# Swap by swap: a minibinder against a Paenibacillus redoxin

The target is a redoxin domain-containing protein from Paenibacillus.

Target sequence: MRSGMKAQAQWGILTAVLLLAGLCLYQQPVRLSGAEADYGPQVGLLAPEFSLAGQDQKTYNLEQYRGKPVIINFWASWCAPCKEEAPALAKLHDRYGSDVQILAVNLTLMDSPEKAQAFSTHYGFKFPVLLDTEGDASAAYRIQPIPSTFFVDKNGKVTGTVLGVLDEQGWEEQTRLLLSANQALQ

Starting binder sequence: SPLDENSPEFNTFFSLVFNLKRALRRGASPQEIIKLLQEVLIFIYLVDDDGEYFEEFKKFIFEDR

Computed backbone of the complex, before any changes:
Amino acid sequence: MRSGMKAQAQWGILTAVLLLAGLCLYQQPVRLSGAEADYGPQVGLLAPEFSLAGQDQKTYNLEQYRGKPVIINFWASWCAPCKEEAPALAKLHDRYGSDVQILAVNLTLMDSPEKAQAFSTHYGFKFPVLLDTEGDASAAYRIQPIPSTFFVDKNGKVTGTVLGVLDEQGWEEQTRLLLSANQALQ
Amino acid sequence: SPLDENSPEFNTFFSLVFNLKRALRRGASPQEIIKLLQEVLIFIYLVDDDGEYFEEFKKFIFEDR
């Protein structure tokens, strides 16, 4: 009688502990999954998607570059700091274009396709130049200021952001960080 | 442009004009367009010393930049 009642009380306690532990674990998925938004221009988030026409009249989206790291540069033809960094960005492509995809997004809503073409021709851009005519990509990336640059790994995640001008050394450092982070994902 | 494109004032101005242009482009409601236009004009009234911001606003809205 005493051993049977003691065993029932022990099973009751064990059952209650397991139910409470189960309830705690059930409620914990909300904390584990609800930390932050999946998409955004911030480091650690999935880079916002876009669908833009290039100067070559092809359609470009970020999804098509999964498996390759991407550098997304936002600029305008009238932007003096954009002119300052343009030679270094063109040179970066000559050096790293096989390992990283550069996408140059013109703020066409605040520019013109003709002036964007003159700019890209003048500085010898050999990578896709995308025309954000509706401003949707610029809005999704919350562009302020220009130039602004986003470094995106092969899984589409933002690994770095630079607001403002990059010089040649800055481009080299950021590209090496992107390539190093991308290797870690293999 | 004689404006300092790296200044906080220019960045604020650019964002306000960008929002207005985008709303115009997508055919936003008259109420939204009026609100965005008021924000730009209030900024220009408060910050523009010599008409440089108002001239830039006109270029972005009415002219090819």

Every structure and every change in binding described here is a computed prediction, not a measurement.

## 1. p.Phe60Leu

The predicted effect of p.Phe60Leu on binding is an impairment relative to the baseline, meaning the best design so far. In the binder's third helix, Phe60 rests against target Trp78 and Met110, whereas leucine reaches only Met110. The binder also shifts, and its Arg65 loses contact with target Trp78 and Lys115. The starting design remains the baseline.

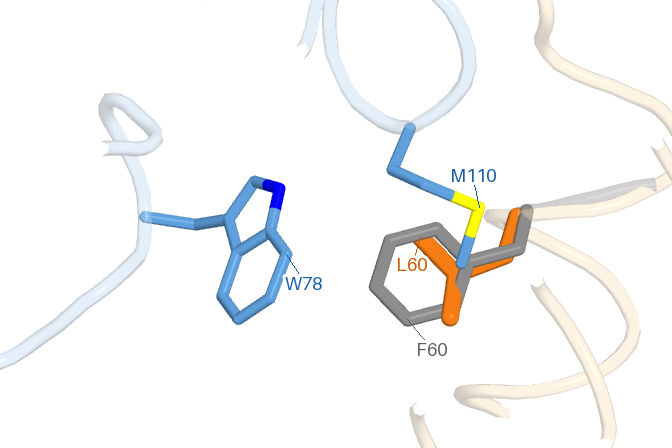
The p.Phe60Leu site, with the old binder laid onto the new pose, shows the old side chain in gray, the new in orange and target Trp78 and Met110 in blue. Here and below, any dashes link polar atoms that lie close in one sampled model; the discussion ignores those that don't recur across predictions.

## 2. p.Arg22Lys and p.Asp64Glu

Provided p.Arg22Lys and p.Asp64Glu are present, the binder's hold is expected to loosen. In the first helix, lysine keeps arginine's salt bridge to target Asp136 and adds a hydrogen bond to the target's Glu134 backbone, but no longer nestles against Asp136. Binder loop residue 64 only grazes target Lys115 in either form. Neither swap can be blamed alone, and neither is kept.

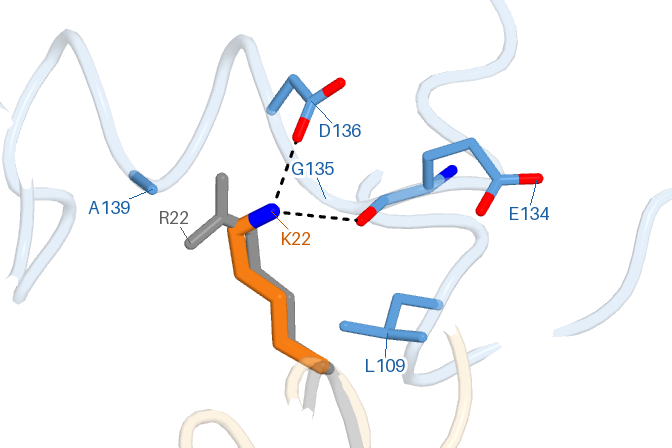
The p.Arg22Lys swap is shown with target Leu109, Glu134, Gly135, Asp136 and Ala139.

## 3. p.Phe14Asn

The p.Phe14Asn mutant's predicted affinity sinks far below the baseline. Phe14, in the binder's first helix, lies against target Trp78, Leu107 and Met110. With asparagine there, the binder cannot be placed reliably. A small amide that prefers water is presumably a poor partner for this greasy patch, and the swap is dropped.

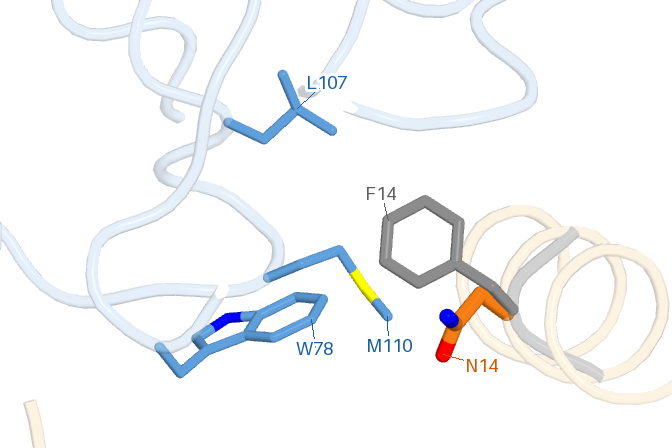
The p.Phe14Asn mutant is laid onto the earlier pose beside target Trp78, Leu107 and Met110.

## 4. p.Phe10Leu

The modelled outcome of p.Phe10Leu is a less stable complex. Phe10, in the binder's first helix, leans on target Trp78, while leucine finds no lasting partner. The pose moves: binder Arg26 gains a salt bridge to target Asp136, but binder Glu5 lets go of target Trp78 and Ala80. The aromatic ring may help seat this end of the binder, and it stays.

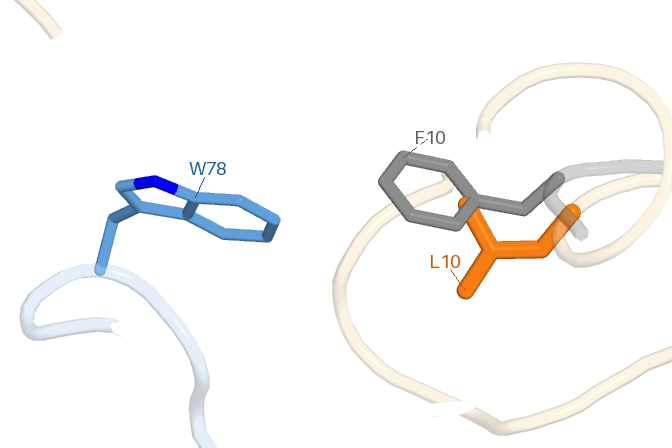
The p.Phe10Leu swap is shown with target Trp78.

## 5. p.Arg22Phe

With p.Arg22Phe, the design is predicted to rank below the baseline as a binder. In a shifted pose, the ring covers the same target residues as arginine, plus Glu134, but cannot form the salt bridge to target Asp136. Nonpolar contact apparently does not replace charge pairing on this acidic stretch. Arginine is retained.

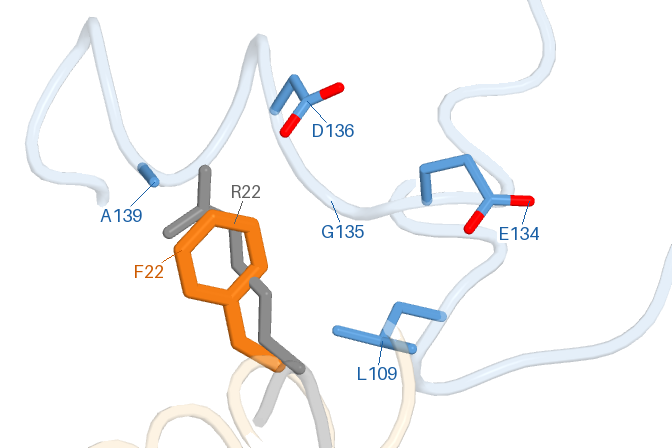
The p.Arg22Phe swap appears beside target Leu109, Glu134, Gly135, Asp136 and Ala139.

## 6. p.Phe14Arg and p.Asp64Glu

The computed effect of p.Phe14Arg with p.Asp64Glu is a large impairment. No trustworthy pose emerges, so the new contacts are unknown. Binder Asp64 only brushes target Lys115, which makes a charge in place of Phe14's well-packed ring the likelier cause, although this mutant does not separate the swaps. Both are discarded.

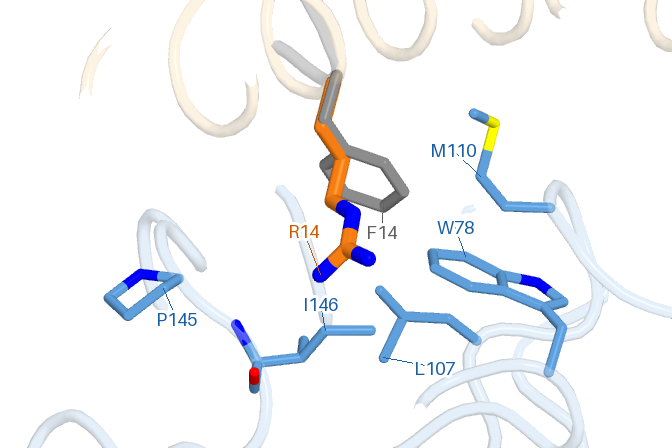
The p.Phe14Arg swap is overlaid on the earlier pose near target Trp78, Leu107, Met110, Pro145 and Ile146.

## 7. p.Glu5Gln

Provided p.Glu5Gln is present, the binder's hold is expected to tighten. This loop residue keeps its contact with target Trp78 and its hydrogen bond to the target's Ala80 backbone, and now also meets target Pro81. Glutamine is about glutamate's size but neutral, so it may be easier to strip of water against this largely nonpolar surface. The mutant becomes the baseline.

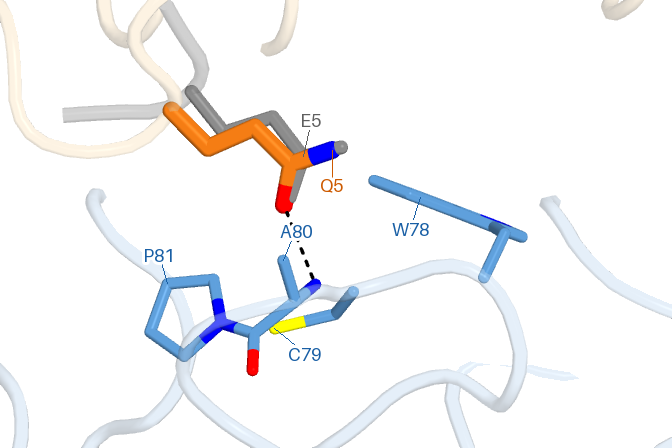
The p.Glu5Gln swap is shown with target Trp78, Cys79, Ala80 and Pro81.

## 8. p.Leu20Tyr

The p.Leu20Tyr mutant's predicted affinity rises above the baseline. Neither side chain at this first-helix position touches the target consistently, so the contacts do not explain the gain. Tyr20 joins Gln5 in the baseline.

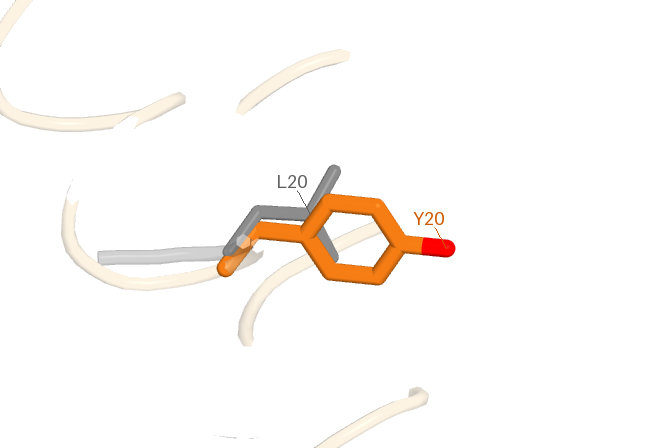
The p.Leu20Tyr swap has no target residue near enough to be drawn.

## 9. p.Phe60Ile

As modelled, p.Phe60Ile destabilizes the complex. Like leucine earlier, isoleucine keeps target Met110 and loses Trp78, and a new contact between binder Phe14 and target Ile146 does not make up the difference. Together, the two mutants suggest that spanning both partners takes the reach of a ring. Phe60 stays.

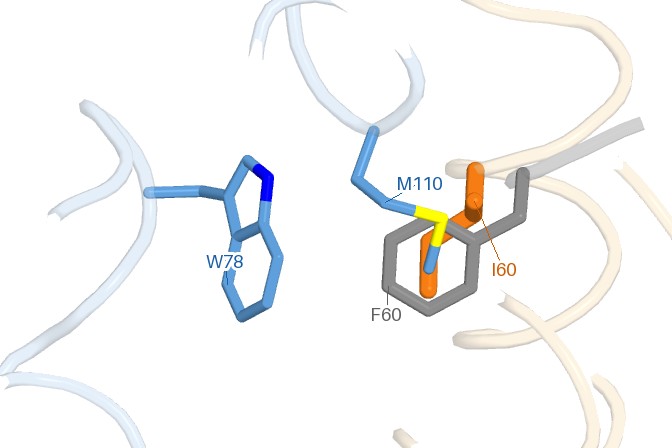
The p.Phe60Ile swap appears beside target Trp78 and Met110.

## 10. p.Phe14Asn

With p.Phe14Asn, now alongside Gln5 and Tyr20, the binder is predicted to rank far below the baseline. Removing the ring that meets target Trp78, Leu107 and Met110 again leaves the binder's placement uncertain. The gains elsewhere seem unable to offset a polar residue here, and the baseline stands.

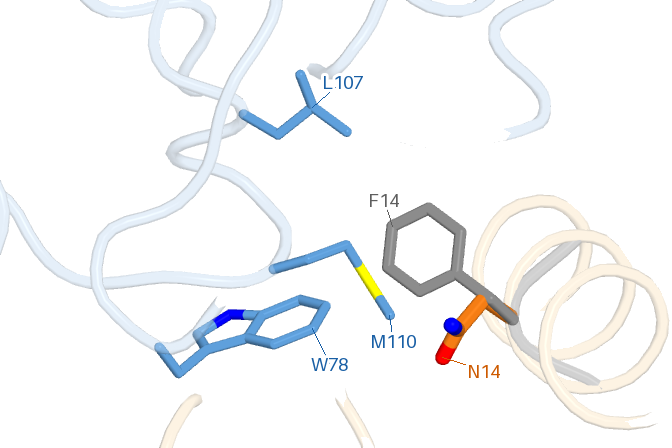
This p.Phe14Asn mutant is laid onto the earlier pose with target Trp78, Leu107 and Met110.

## 11. p.Arg25Asn

For p.Arg25Asn, the prediction is a probable wash. In the first helix, asparagine still touches target Leu109 and trades arginine's salt bridge with target Glu134 for a hydrogen bond. Binder Asn6 also picks up target Pro81. A neutral polar partner may be enough for Glu134, but without a gain the baseline keeps Arg25.

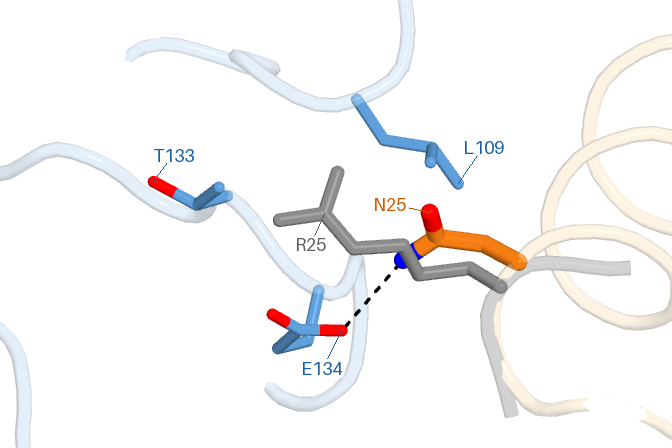
The p.Arg25Asn swap is shown with target Leu109, Thr133 and Glu134.

## 12. p.Phe14Leu and p.Val17Ser

Provided p.Phe14Leu and p.Val17Ser are both present in the first helix, the binder's hold is expected to tighten. Leu14 keeps target Trp78, gives up Leu107 and Met110, and reaches Ile146. Ser17 only skims target Met110, which valine presses against. Unlike asparagine or arginine, leucine keeps position 14 hydrophobic, which may be why it is tolerated. Neither swap can take the credit alone, and both enter the baseline.

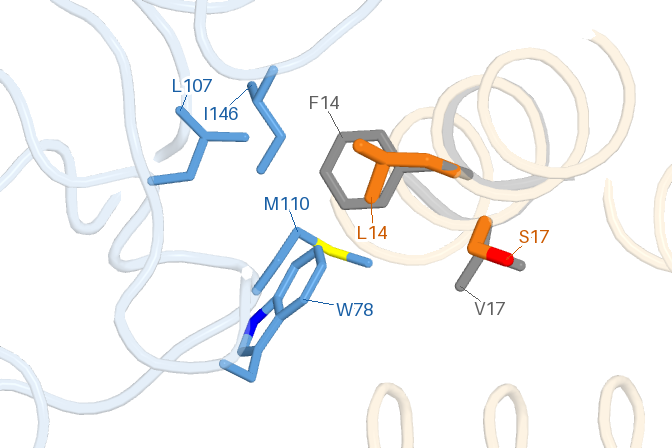
The p.Phe14Leu and p.Val17Ser swaps appear with target Trp78, Leu107, Met110 and Ile146.

## 13. p.Arg22Trp

The p.Arg22Trp mutant's computed affinity falls far below the baseline. Arginine lies along target Leu109, Gly135 and Ala139 and pairs with Asp136, while the tryptophan mutant has no dependable pose. Like phenylalanine, tryptophan lacks the charge, and its greater bulk may add to the cost. The swap is dropped.

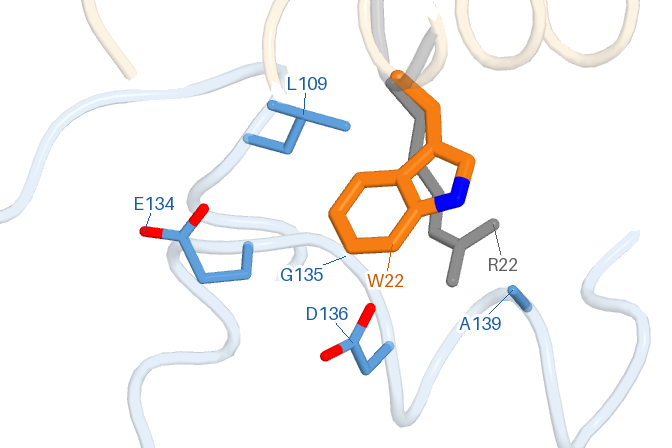
The p.Arg22Trp mutant is overlaid on the earlier pose near target Leu109, Glu134, Gly135, Asp136 and Ala139.

## 14. p.Asn11His and p.Arg65His

The modelled outcome of p.Asn11His with p.Arg65His is a complex about as stable as before. In the first helix, His11 touches target Pro145 just as asparagine does. At the binder's tail, His65 gives up arginine's contact with target Trp78 and the backbone hydrogen bond to target Lys115. Those tail contacts seem to matter little, unless His11 compensates. Neither swap is kept.

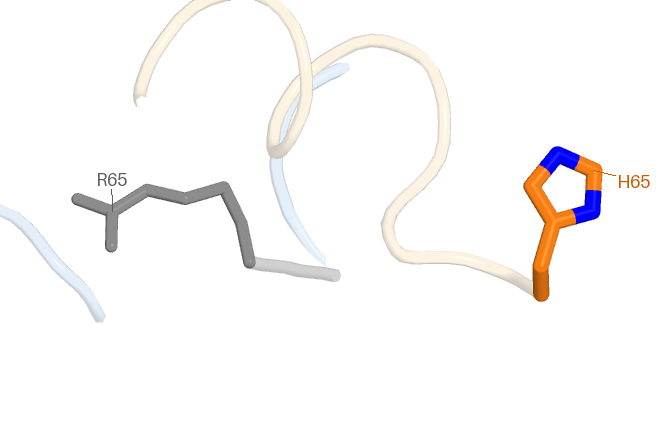
The p.Arg65His swap is shown with the old binder laid onto the new pose and no target residue close enough to draw.

## 15. p.Asn11His

With p.Asn11His alone, the binder is predicted to rank roughly alongside the baseline. Either side chain rests against target Pro145. Since His11 brings no clear gain by itself, it is unlikely to be masking a large cost of p.Arg65His in the previous mutant. Asn11 stays.

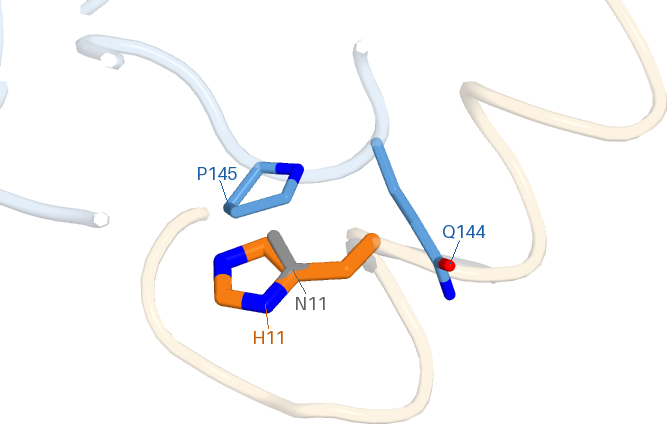
The p.Asn11His swap appears beside target Gln144 and Pro145.

## What the target wants from a binder

The best design carries p.Glu5Gln, p.Phe14Leu, p.Val17Ser and p.Leu20Tyr. It ranks far above the start in predicted binding, and its interface is modelled with confidence.

Final binder sequence: SPLDQNSPEFNTFLSLSFNYKRALRRGASPQEIIKLLQEVLIFIYLVDDDGEYFEEFKKFIFEDR

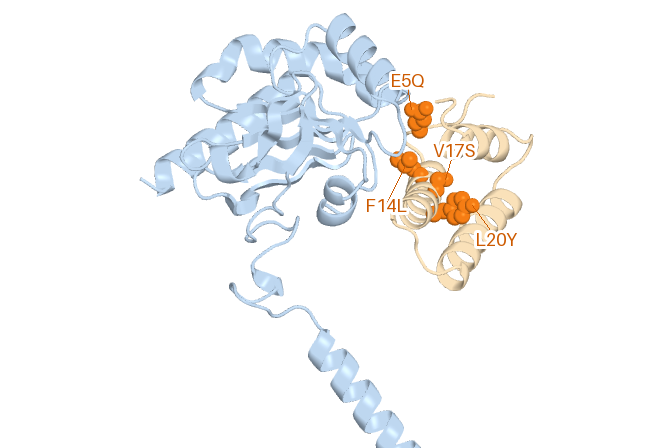
The whole final complex shows the target in pale blue and the binder in pale orange, with side chains that differ from the start as orange spheres.

The predictions favor hydrophobic side chains around target Trp78: phenylalanine at binder positions 10 and 60, and a nonpolar residue at 14, where leucine paired with Ser17 does best. They prefer glutamine to glutamate at binder position 5 and, for reasons the contacts leave open, tyrosine to leucine at 20.

Opposite target Asp136, they favor arginine at binder position 22, which offers both charge and a long side chain to lie along the surface. Binder positions 11, 25 and 65 appear more forgiving. Binder Phe18 and Lys21 both cover target Leu109 and Met110, but no mutant tests their importance.

The swaps to avoid, by these predictions, are smaller aliphatic residues at binder positions 10 and 60, aromatic rings at 22, especially tryptophan, and polar or charged side chains at 14.